The starting design was an 85-residue minibinder that laid its helices against a largely helical, arginine-rich patch of its target, a methyltransferase type 11 domain-containing protein from Actinomycetaceae. All the structures and binding outcomes described here were computed, and none was measured.

Target sequence: MNPFDIASPEYASVRPAYPVSVVDQLVEMTRRGLADHSAGKSDLAGEQRPRIADIGAGTGKMSALIAERGICVEAVEPSEAMRQQMSEALEERSPCWRHLIAIHDGTAEDTGLPTGSVDLVVYAQSWHWVDEELASHEASRILKDRGGIGVVWNQMDVSIPWVHRLTRIMRSGDVHRPDKPPSFSSQFTEPVLGLVNFEECITPEDILRLGTTRSSYLRQNETGRARMQDNLRWYLYEHLAYEPGKPVTIPYMTLMWTAHKR

Starting binder: MKLTFKGLTQGEWAAMTPEEKAIVLNQAIEEIRSKGADVTKEGIIEFIKNYKGDGQDLDLIAEILADSLPEISLHELDDVLDDMD

Predicted structure:
């Protein structure tokens, strides 16, 4: 159980988890890299557990998914508030895998992790904030030989017109596209896209609540906030004619870009 | 009483009579022309890319234009708007 996700109908209708296949692919990349490294290099493999750096870990949602699969996680997050929230959640829930997560004060550009210390670095919902050149250099430094890099974006599927309009009304930042890869430094192979479509069933009231959590909403004055919520209510209940309290299916996609150190 | 797209909600626009909608549409067209753009698909995209006002007003203008001009799809305009955010 992910300690940062409350297993309840309310939480399930607020924000989607990452698809199982996405997390499984990150784990598979980690284990393949470890096997390659051990076969050709150090004979100290007995001390080398699979290890992933979760960069910009936030409150630890991706870290937990990785750790529950038995992988060591270096969770790097510059926000003290988010690190404290992650630590409190791990302590409160006391999952059996909590010892696999180490929490670090660092940035994508300066993680504080040792050179050659991890098999994979992952940026879940965080790459759009980094300096791509500096973050790529830091990723290359902390990665073992032939280590992998992964950039993951969960978002609503804006290829569908009604969903696209929904994201415009919410100003939700669902702007990542399959034809716009992240830019890694020349130390990495070209990014490869893994795209996974999935659906979430949440109520119109949950969508309204989601709208109030966005930075675009919070930056508005009282009039702007009321206008955004009025537009969202009209769209859901009058234009789309959704029934109050009845979950609706929202198409999502995960964009996962992967590469390896050359 | 002066009808304007500025500050207008989607629901208010949808509830307007055809006569009221025509007034608001003409105001949007005048805004486009005042910025030197033609009322064509290409001119409207250029207008949107250069808009300096309230982003919610711009979102409504896109809907008004897509509703009123058959050669323009709202989905296309939403792509343009995404690139500006």
């Amino acid at each position: 159980m992910n300690p940062f996700d409350i297993a309840s109908p309310e939480y399930a209708s607020v924000r989607p988890a990452y698809p199982v296949s996405v997390v499984d692919q990150l784990v598979e990349m980690t284990r393949r890299g470890l096997a390659d490294h051990s076969a050709g290099k150090s004979d100290l493999a007995g001390e080398q557990r699979p290890r992933i750096a979760d960069i910009g870990a936030g409150t630890g949602k991706m870290s937990a998914l990785i750790a529950e699969r038995g992988i060591c996680v270096e969770a790097v997050e510059p926000s003290e508030a988010m690190r404290q929230q992650m630590s409190e959640a791990l302590e409160e829930r006391s999952p059996c895998w909590r010892h696999l997560i180490a929490i670090h004060d660092g940035t994508a550009e300066d993680t504080g992790l040792p050179t050659g210390s991890v098999d994979l670095v992952v940026y879940a919902q965080s790459w759009h904030w980094v300096d791509e050149e500096l973050a790529s250099h830091e990723a290359s430094r902390i990665l073992k030989d032939r280590g992998g890099i992964g950039v993951v974006w969960n978002q609503m599927d804006v290829s569908i017109p009604w969903v696209h309009r929904l994201t415009r009304i919410m100003r939700s930042g669902d702007v990542h596209r399959p034809d716009k890869p992240p830019s890694f430094s020349s130390q990495f192979t070209e990014p490869v896209l893994g795209l996974v479509n999935f659906e979430e069933c949440i109520t119109p009231e949950d969508i309204l609540r989601l709208g109030t959590t966005r930075s675009s909403y919070l930056r508005q004055n009282e009039t702007g906030r009321a206008r955004m919520q009025d537009n969202l209510r009209w769209y859901l209940y009058e234009h789309l004619a959704y029934e109050p309290g009845k979950p609706v299916t929202i198409p999502y996609m995960t964009l996962m870009w992967t590469a390896h150190k050359r | 009483m002066k009808l304007t797209f500025k500050g207008l909600t989607q629901g208010e626009w949808a509830a307007m009579t055809p006569e009221e909608k025509a007034i608001v549409l003409n105001q949007a067209i005048e805004e486009i022309r005042s910025k030197g753009a033609d009322v064509t698909k290409e001119g409207i995209i250029e207008f949107i890319k250069n808009y300096k006002g309230d982003g919610q007003d711009l979102d409504l203008i896109a809907e008004i234009l897509a509703d009123s001009l058959p050669e323009i799809s709202l989905h296309e305009l939403d792509d343009v708007l995404d690139d500006m955010d």

In what follows, residues numbered up to 85 belong to the binder, and higher numbers belong to the target. In the binder's first helix, Q10 and A14 rested on target W234. In and just before helix 4, D54 and D57 formed salt bridges with R227, Q56 lay against R227 and M228, D59 paired with R168 and R171, and E63 paired with R165. Helix 5 and the acidic tail ran past H164, R168, R177 and K180. Each variant was made from, and compared with, the best design up to that point, which we will call the parent sequence.

The first variant combined L8I, D78P and D79S, and ranked about the same as the start. I8 kept the backbone hydrogen bond to target R227. The salt bridges from D78 to R165 and from D79 to R177 gave way to hydrogen bonds with R168, and the binder shifted on the target. Gains and losses may have cancelled, and the mutations were not kept.

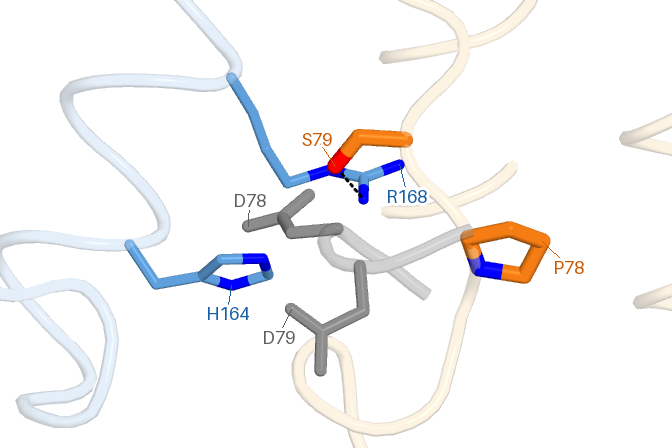
D78P and D79S near target H164 and R168, with the old binder overlaid on the new pose, old side chains in gray, new ones in orange and target residues in blue. Here and below, any dashes link polar atoms that lie close in one sampled model; the text follows the consensus of the predictions, so the two can differ.

With A14Y, D78F and D79E, the design ranked better. Y14 stayed on target W234 and added a hydrogen bond to R165. F78 gave up a salt bridge but lay against H164, R165 and R168, plausibly because a ring suits histidine and the nonpolar stretches of arginine. E79 only grazed H164 and R177, losing the salt bridge to the latter. The credit could not be divided, and all three mutations entered the parent sequence.

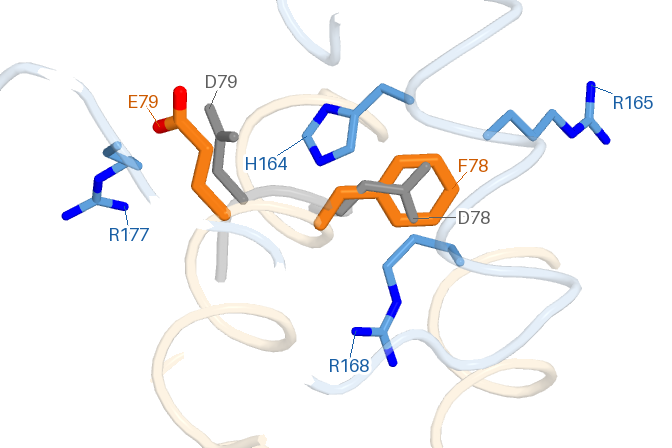
D78F and D79E beside target H164, R165, R168 and R177.

Q10Y, on its own, ranked better and was carried forward. Like the glutamine in the parent sequence, the tyrosine sat against target I169, N231 and W234 and made a backbone hydrogen bond to N231. Since the partners were unchanged, we can only infer that a broad, rigid ring fitted this partly hydrophobic surface more closely.

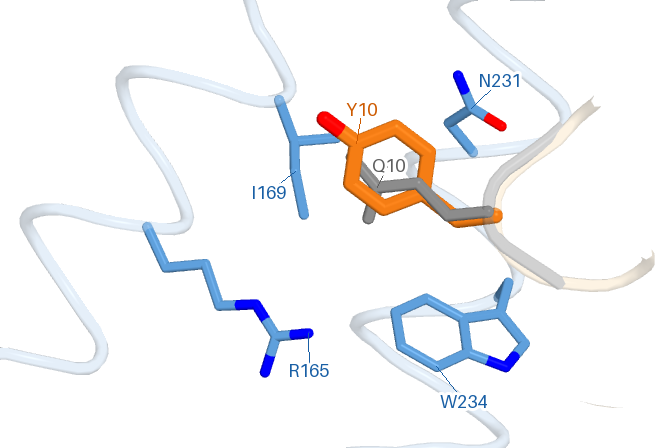
Q10Y among target R165, I169, N231 and W234.

Next came Y10M, G55E, L60M and F78H, which left the ranking essentially unchanged. M10 and H78 kept their predecessors' partners, and M60 stayed at the fringe of target R227. E55 exchanged a backbone hydrogen bond to R171 for salt bridges with R171 and R219. The added charge pairing brought no net advantage in this combination, and the parent sequence stood.

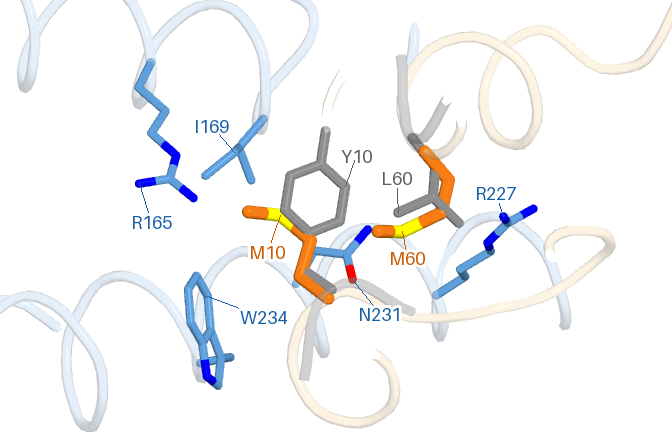
Y10M and L60M with target R165, I169, R227, N231 and W234.

The single mutation D57Q ranked worse. The aspartate had formed a salt bridge with target R227, whereas the neutral glutamine found no lasting partner. Binder L8 also lost its backbone hydrogen bond to R227, although T9 now touched that arginine. The negative charge probably helped to hold R227 where the binder's loop could reach it.

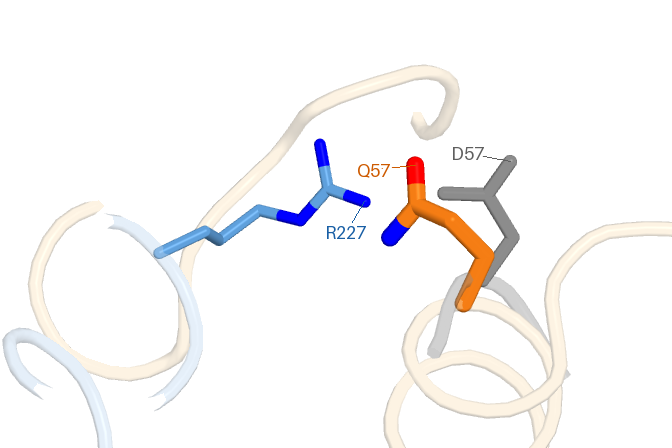
D57Q beside target R227.

A variant carrying G11A, Q56E, F78L and D82E ranked far worse. Q56 had hydrogen-bonded to target Q220 and the backbone of G224; E56 lost those bonds and the contact with M228, pairing with R171 instead. A11 settled on W234, L78 lost H164, and E82 switched its salt bridge from R168 to R177, while binder D83 lost its bridges to R177 and K180. Several of these changes could have contributed.

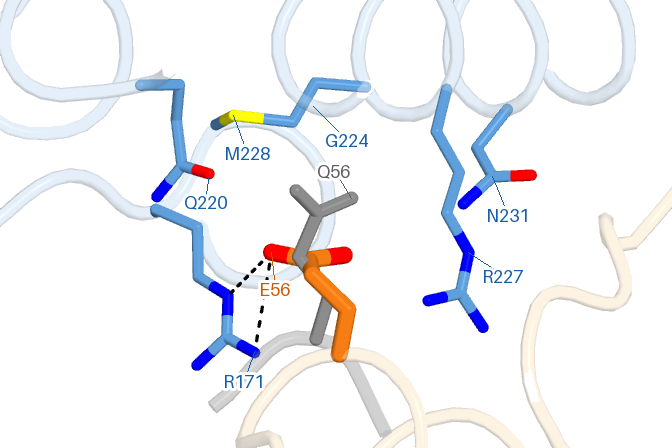
Q56E with target R171, Q220, G224, R227, M228 and N231.

F78I alone ranked about level with the parent sequence and was not adopted. Isoleucine covered the same target residues, H164, R165 and R168, while binder L74 and L81 gained contact with R165 and R168, respectively. Apparently this position did not require an aromatic ring, since a branched aliphatic side chain served about as well.

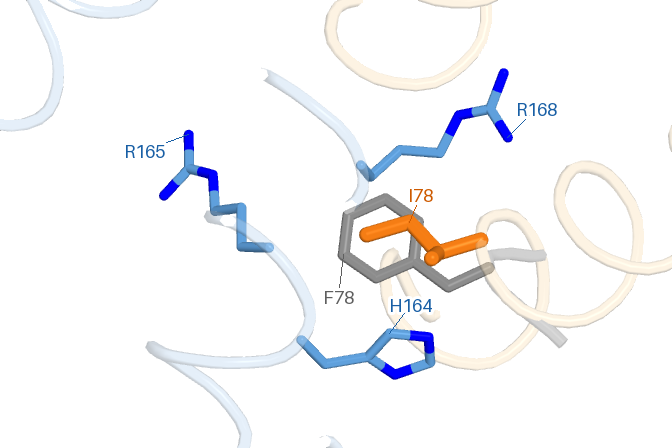
F78I against target H164, R165 and R168.

Together, Y10S, Q56Y, F78Y and L81W ranked far worse. The binder could not be placed reliably on the target, so there were no new contacts to interpret. Serine removed most of the side chain that had covered target I169 and W234, and the other mutations added bulk, but either explanation remained a guess.

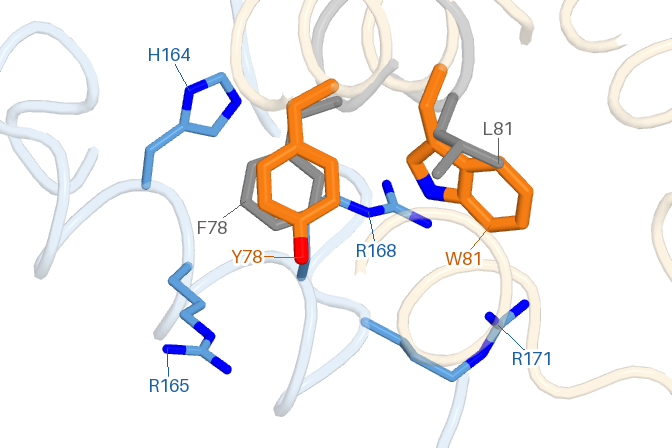
F78Y and L81W, overlaid on the earlier design's pose, with target H164, R165, R168 and R171.

The combination of Q56E, E63D, F78I and D85Q also ranked far worse. E56 gained a salt bridge to target R171 and a hydrogen bond to N231, but again lost Q220 and G224. D63 still paired with R165, whereas Q85 lost the bridge to R168, and binder D83 and Y10 lost contacts too. Because F78I had been tolerated alone, suspicion fell mainly on positions 56 and 85.

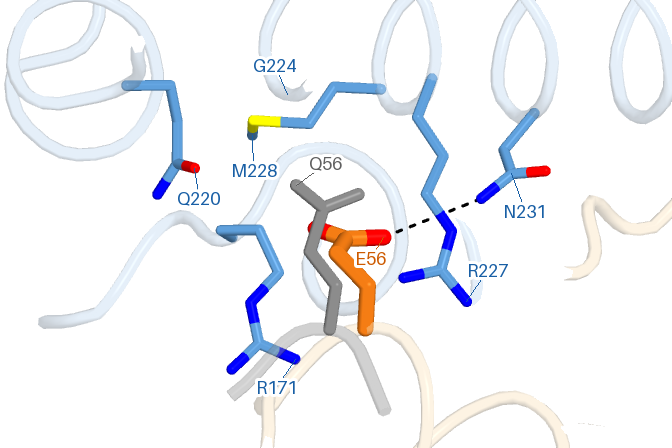
Q56E amid target R171, Q220, G224, R227, M228 and N231.

When L8Q, Y14F, D54N and D85E were introduced, the design ranked far worse, and no trustworthy complex emerged. Y14F removed the hydroxyl available for bonding to target R165, and D54N removed a charge that had paired with R227. The latter recalled D57Q, although this variant could not establish the cause.

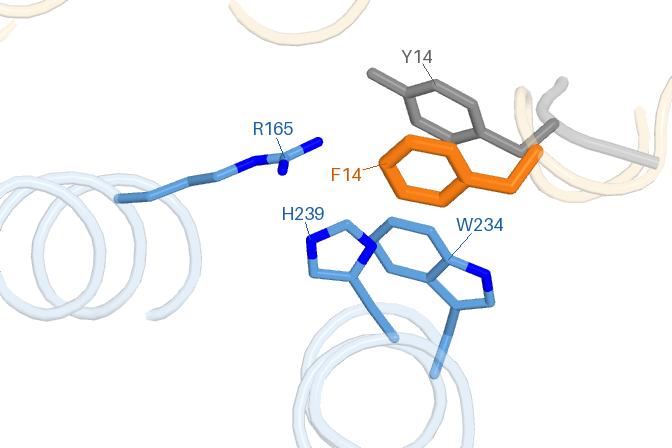
Y14F, overlaid on the earlier design's pose, with target R165, W234 and H239.

Q56E, D57N and A66S gave a variant that ranked far worse. The binder moved, and neither E56 nor N57 held a steady contact, so their former grip around target R227 was gone. Position 66 had no stable partner before or after. Moving a negative charge along by just one residue seemed a poor substitute for the original arrangement.

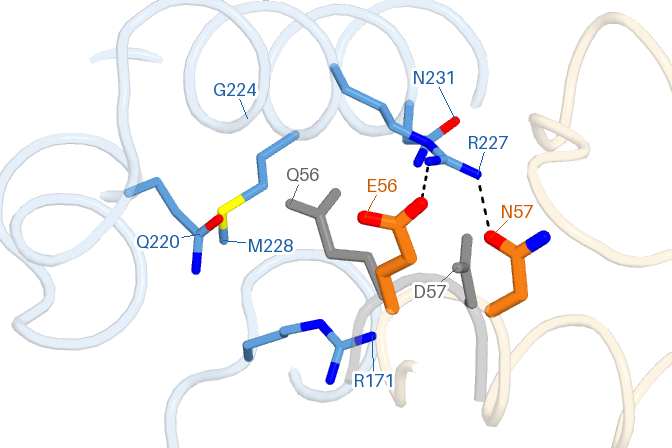
Q56E and D57N with target R171, Q220, G224, R227, M228 and N231.

L8A made no appreciable difference to the ranking, and the parent sequence kept its leucine. Both residues hydrogen-bonded to target R227 through the binder's backbone. That probably explained why the side chain could be trimmed, and it agreed with the bond's survival in the earlier L8I variant.

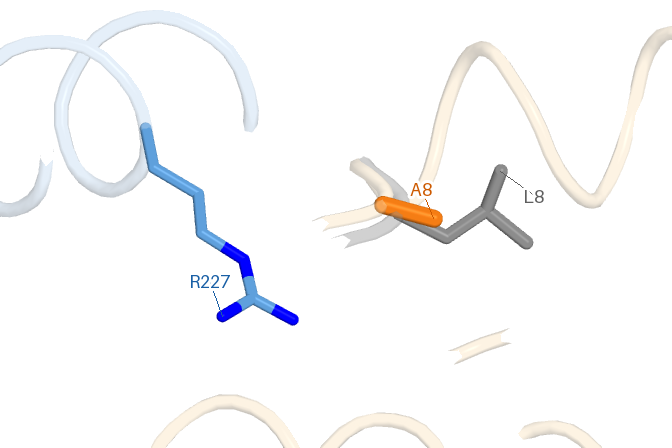
L8A next to target R227.

The variant with G7S, D57L and E63K ranked far worse, and its position on the target was uncertain. G7 had only skimmed target R227, but D57 and E63 had formed salt bridges with R227 and R165. Removing one acid and reversing the charge of the other likely made a poor match for this positive surface.

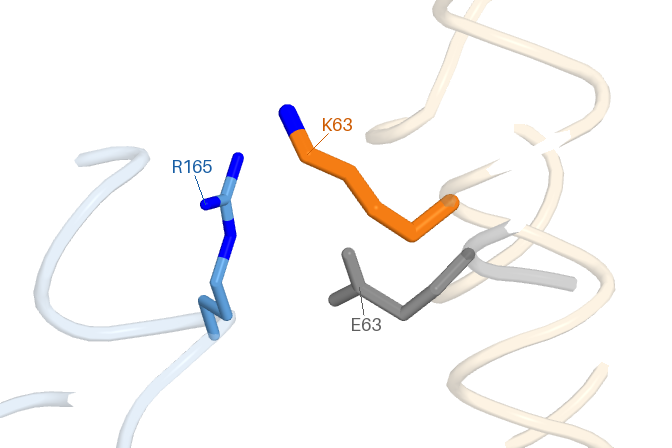
E63K with target R165.

G11K, W13K, Y14A and H75E ranked better as a set and became part of the parent sequence. Where glycine had hardly reached target W234, K11 lay along it and formed a salt bridge with E238. E75 hydrogen-bonded to H164, which the histidine had simply leaned on. These gains may have outweighed two apparent costs: A14 kept W234 but lost the hydrogen bond to R165, and K13, replacing a tryptophan with no steady target contact, put a positive charge near that same arginine.

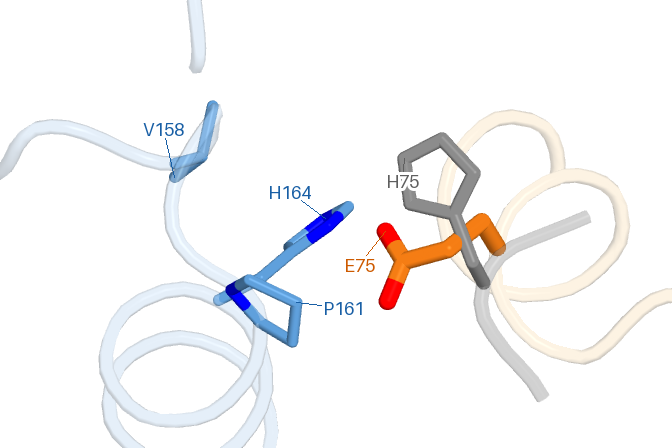
H75E near target V158, P161 and H164.

Against this new parent sequence, L8P, D59T, L81V and D82L ranked far worse, with no dependable model of the complex. D59 had paired with target R168 and R171, and D82 with R168 and R177, so losing those acids was a plausible cause. Proline might also have distorted the loop at position 8, while L81 had been only marginally involved.

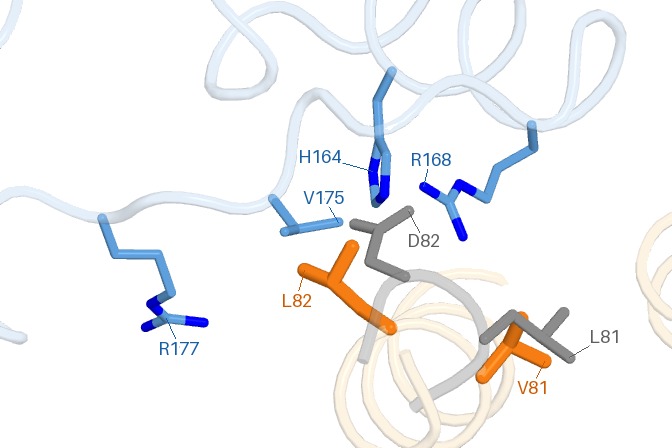
D82L and L81V with target H164, R168, V175 and R177.

Changing one residue, K11Y, produced a variant that ranked far worse. No convincing placement was found, so the mechanism was unclear. Lysine had offered a flexible hydrocarbon stem to target W234 and a positive tip to E238. Tyrosine could not supply that charge, and its ring may have been hard to accommodate where earlier parent sequences had managed with glycine.

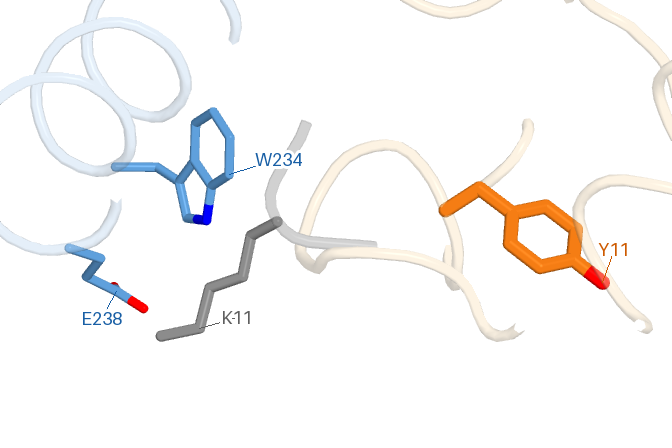
K11Y, overlaid on the earlier design's pose, with target W234 and E238.

With K11A, Q56D and F78L, the design ranked worse. A11 still touched target W234 but lost E238, and L78 lost R165. D56 gave up the backbone of G224 and M228 and paired with R171, while binder G55 and D59 lost their bonds to that arginine. The new acid may have competed for a partner that was already engaged.

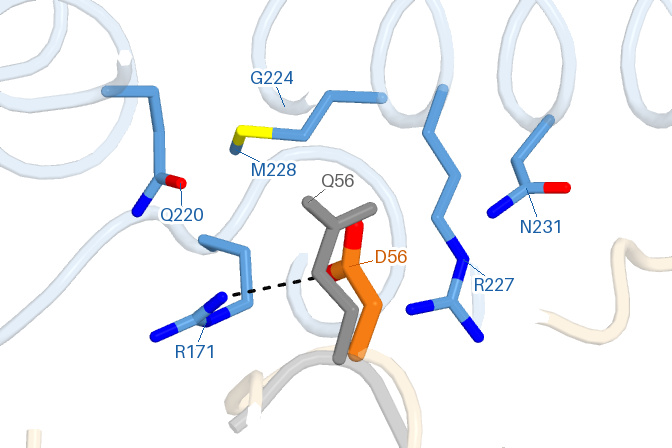
Q56D with target R171, Q220, G224, R227, M228 and N231.

The best design overall was therefore the one produced by G11K, W13K, Y14A and H75E. It ranked far better than the start, with a confidently predicted interface. Position 14 had returned to alanine, leaving Q10Y, G11K, W13K, H75E, D78F and D79E as the net mutations.

Final binder: MKLTFKGLTYKEKAAMTPEEKAIVLNQAIEEIRSKGADVTKEGIIEFIKNYKGDGQDLDLIAEILADSLPEISLEELFEVLDDMD

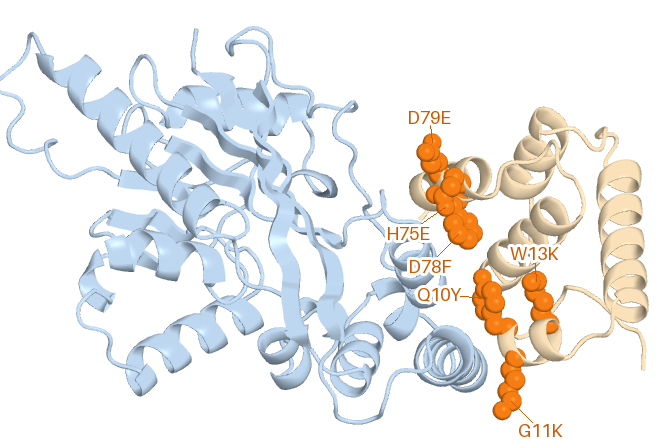
The whole final complex, with the target in pale blue, the binder in pale orange and side chains that differ from the start as orange spheres.

So what did this target want from a binder? The predictions favored well-placed acids facing its arginines. The clearest case was D57 opposite R227, while D54, D59, E63, D82 and D85 had support only from their contacts and from combined mutations. At position 56 they favored a neutral glutamine able to hydrogen-bond to the target's backbone: every variant with an acid there ranked worse or far worse, although each carried other mutations too.

Around those polar contacts, the predictions favored a large, mostly nonpolar side chain such as tyrosine at position 10 against I169 and W234, lysine at 11 reaching along W234 to E238, and phenylalanine or isoleucine at 78 across H164, R165 and R168. Position 8 worked through its backbone and tolerated alanine. For predicted binding, the things to avoid were tyrosine at 11, neutralizing or reversing the acids that faced the central arginines, and trading the hydrogen bonds of Q56 for another salt bridge.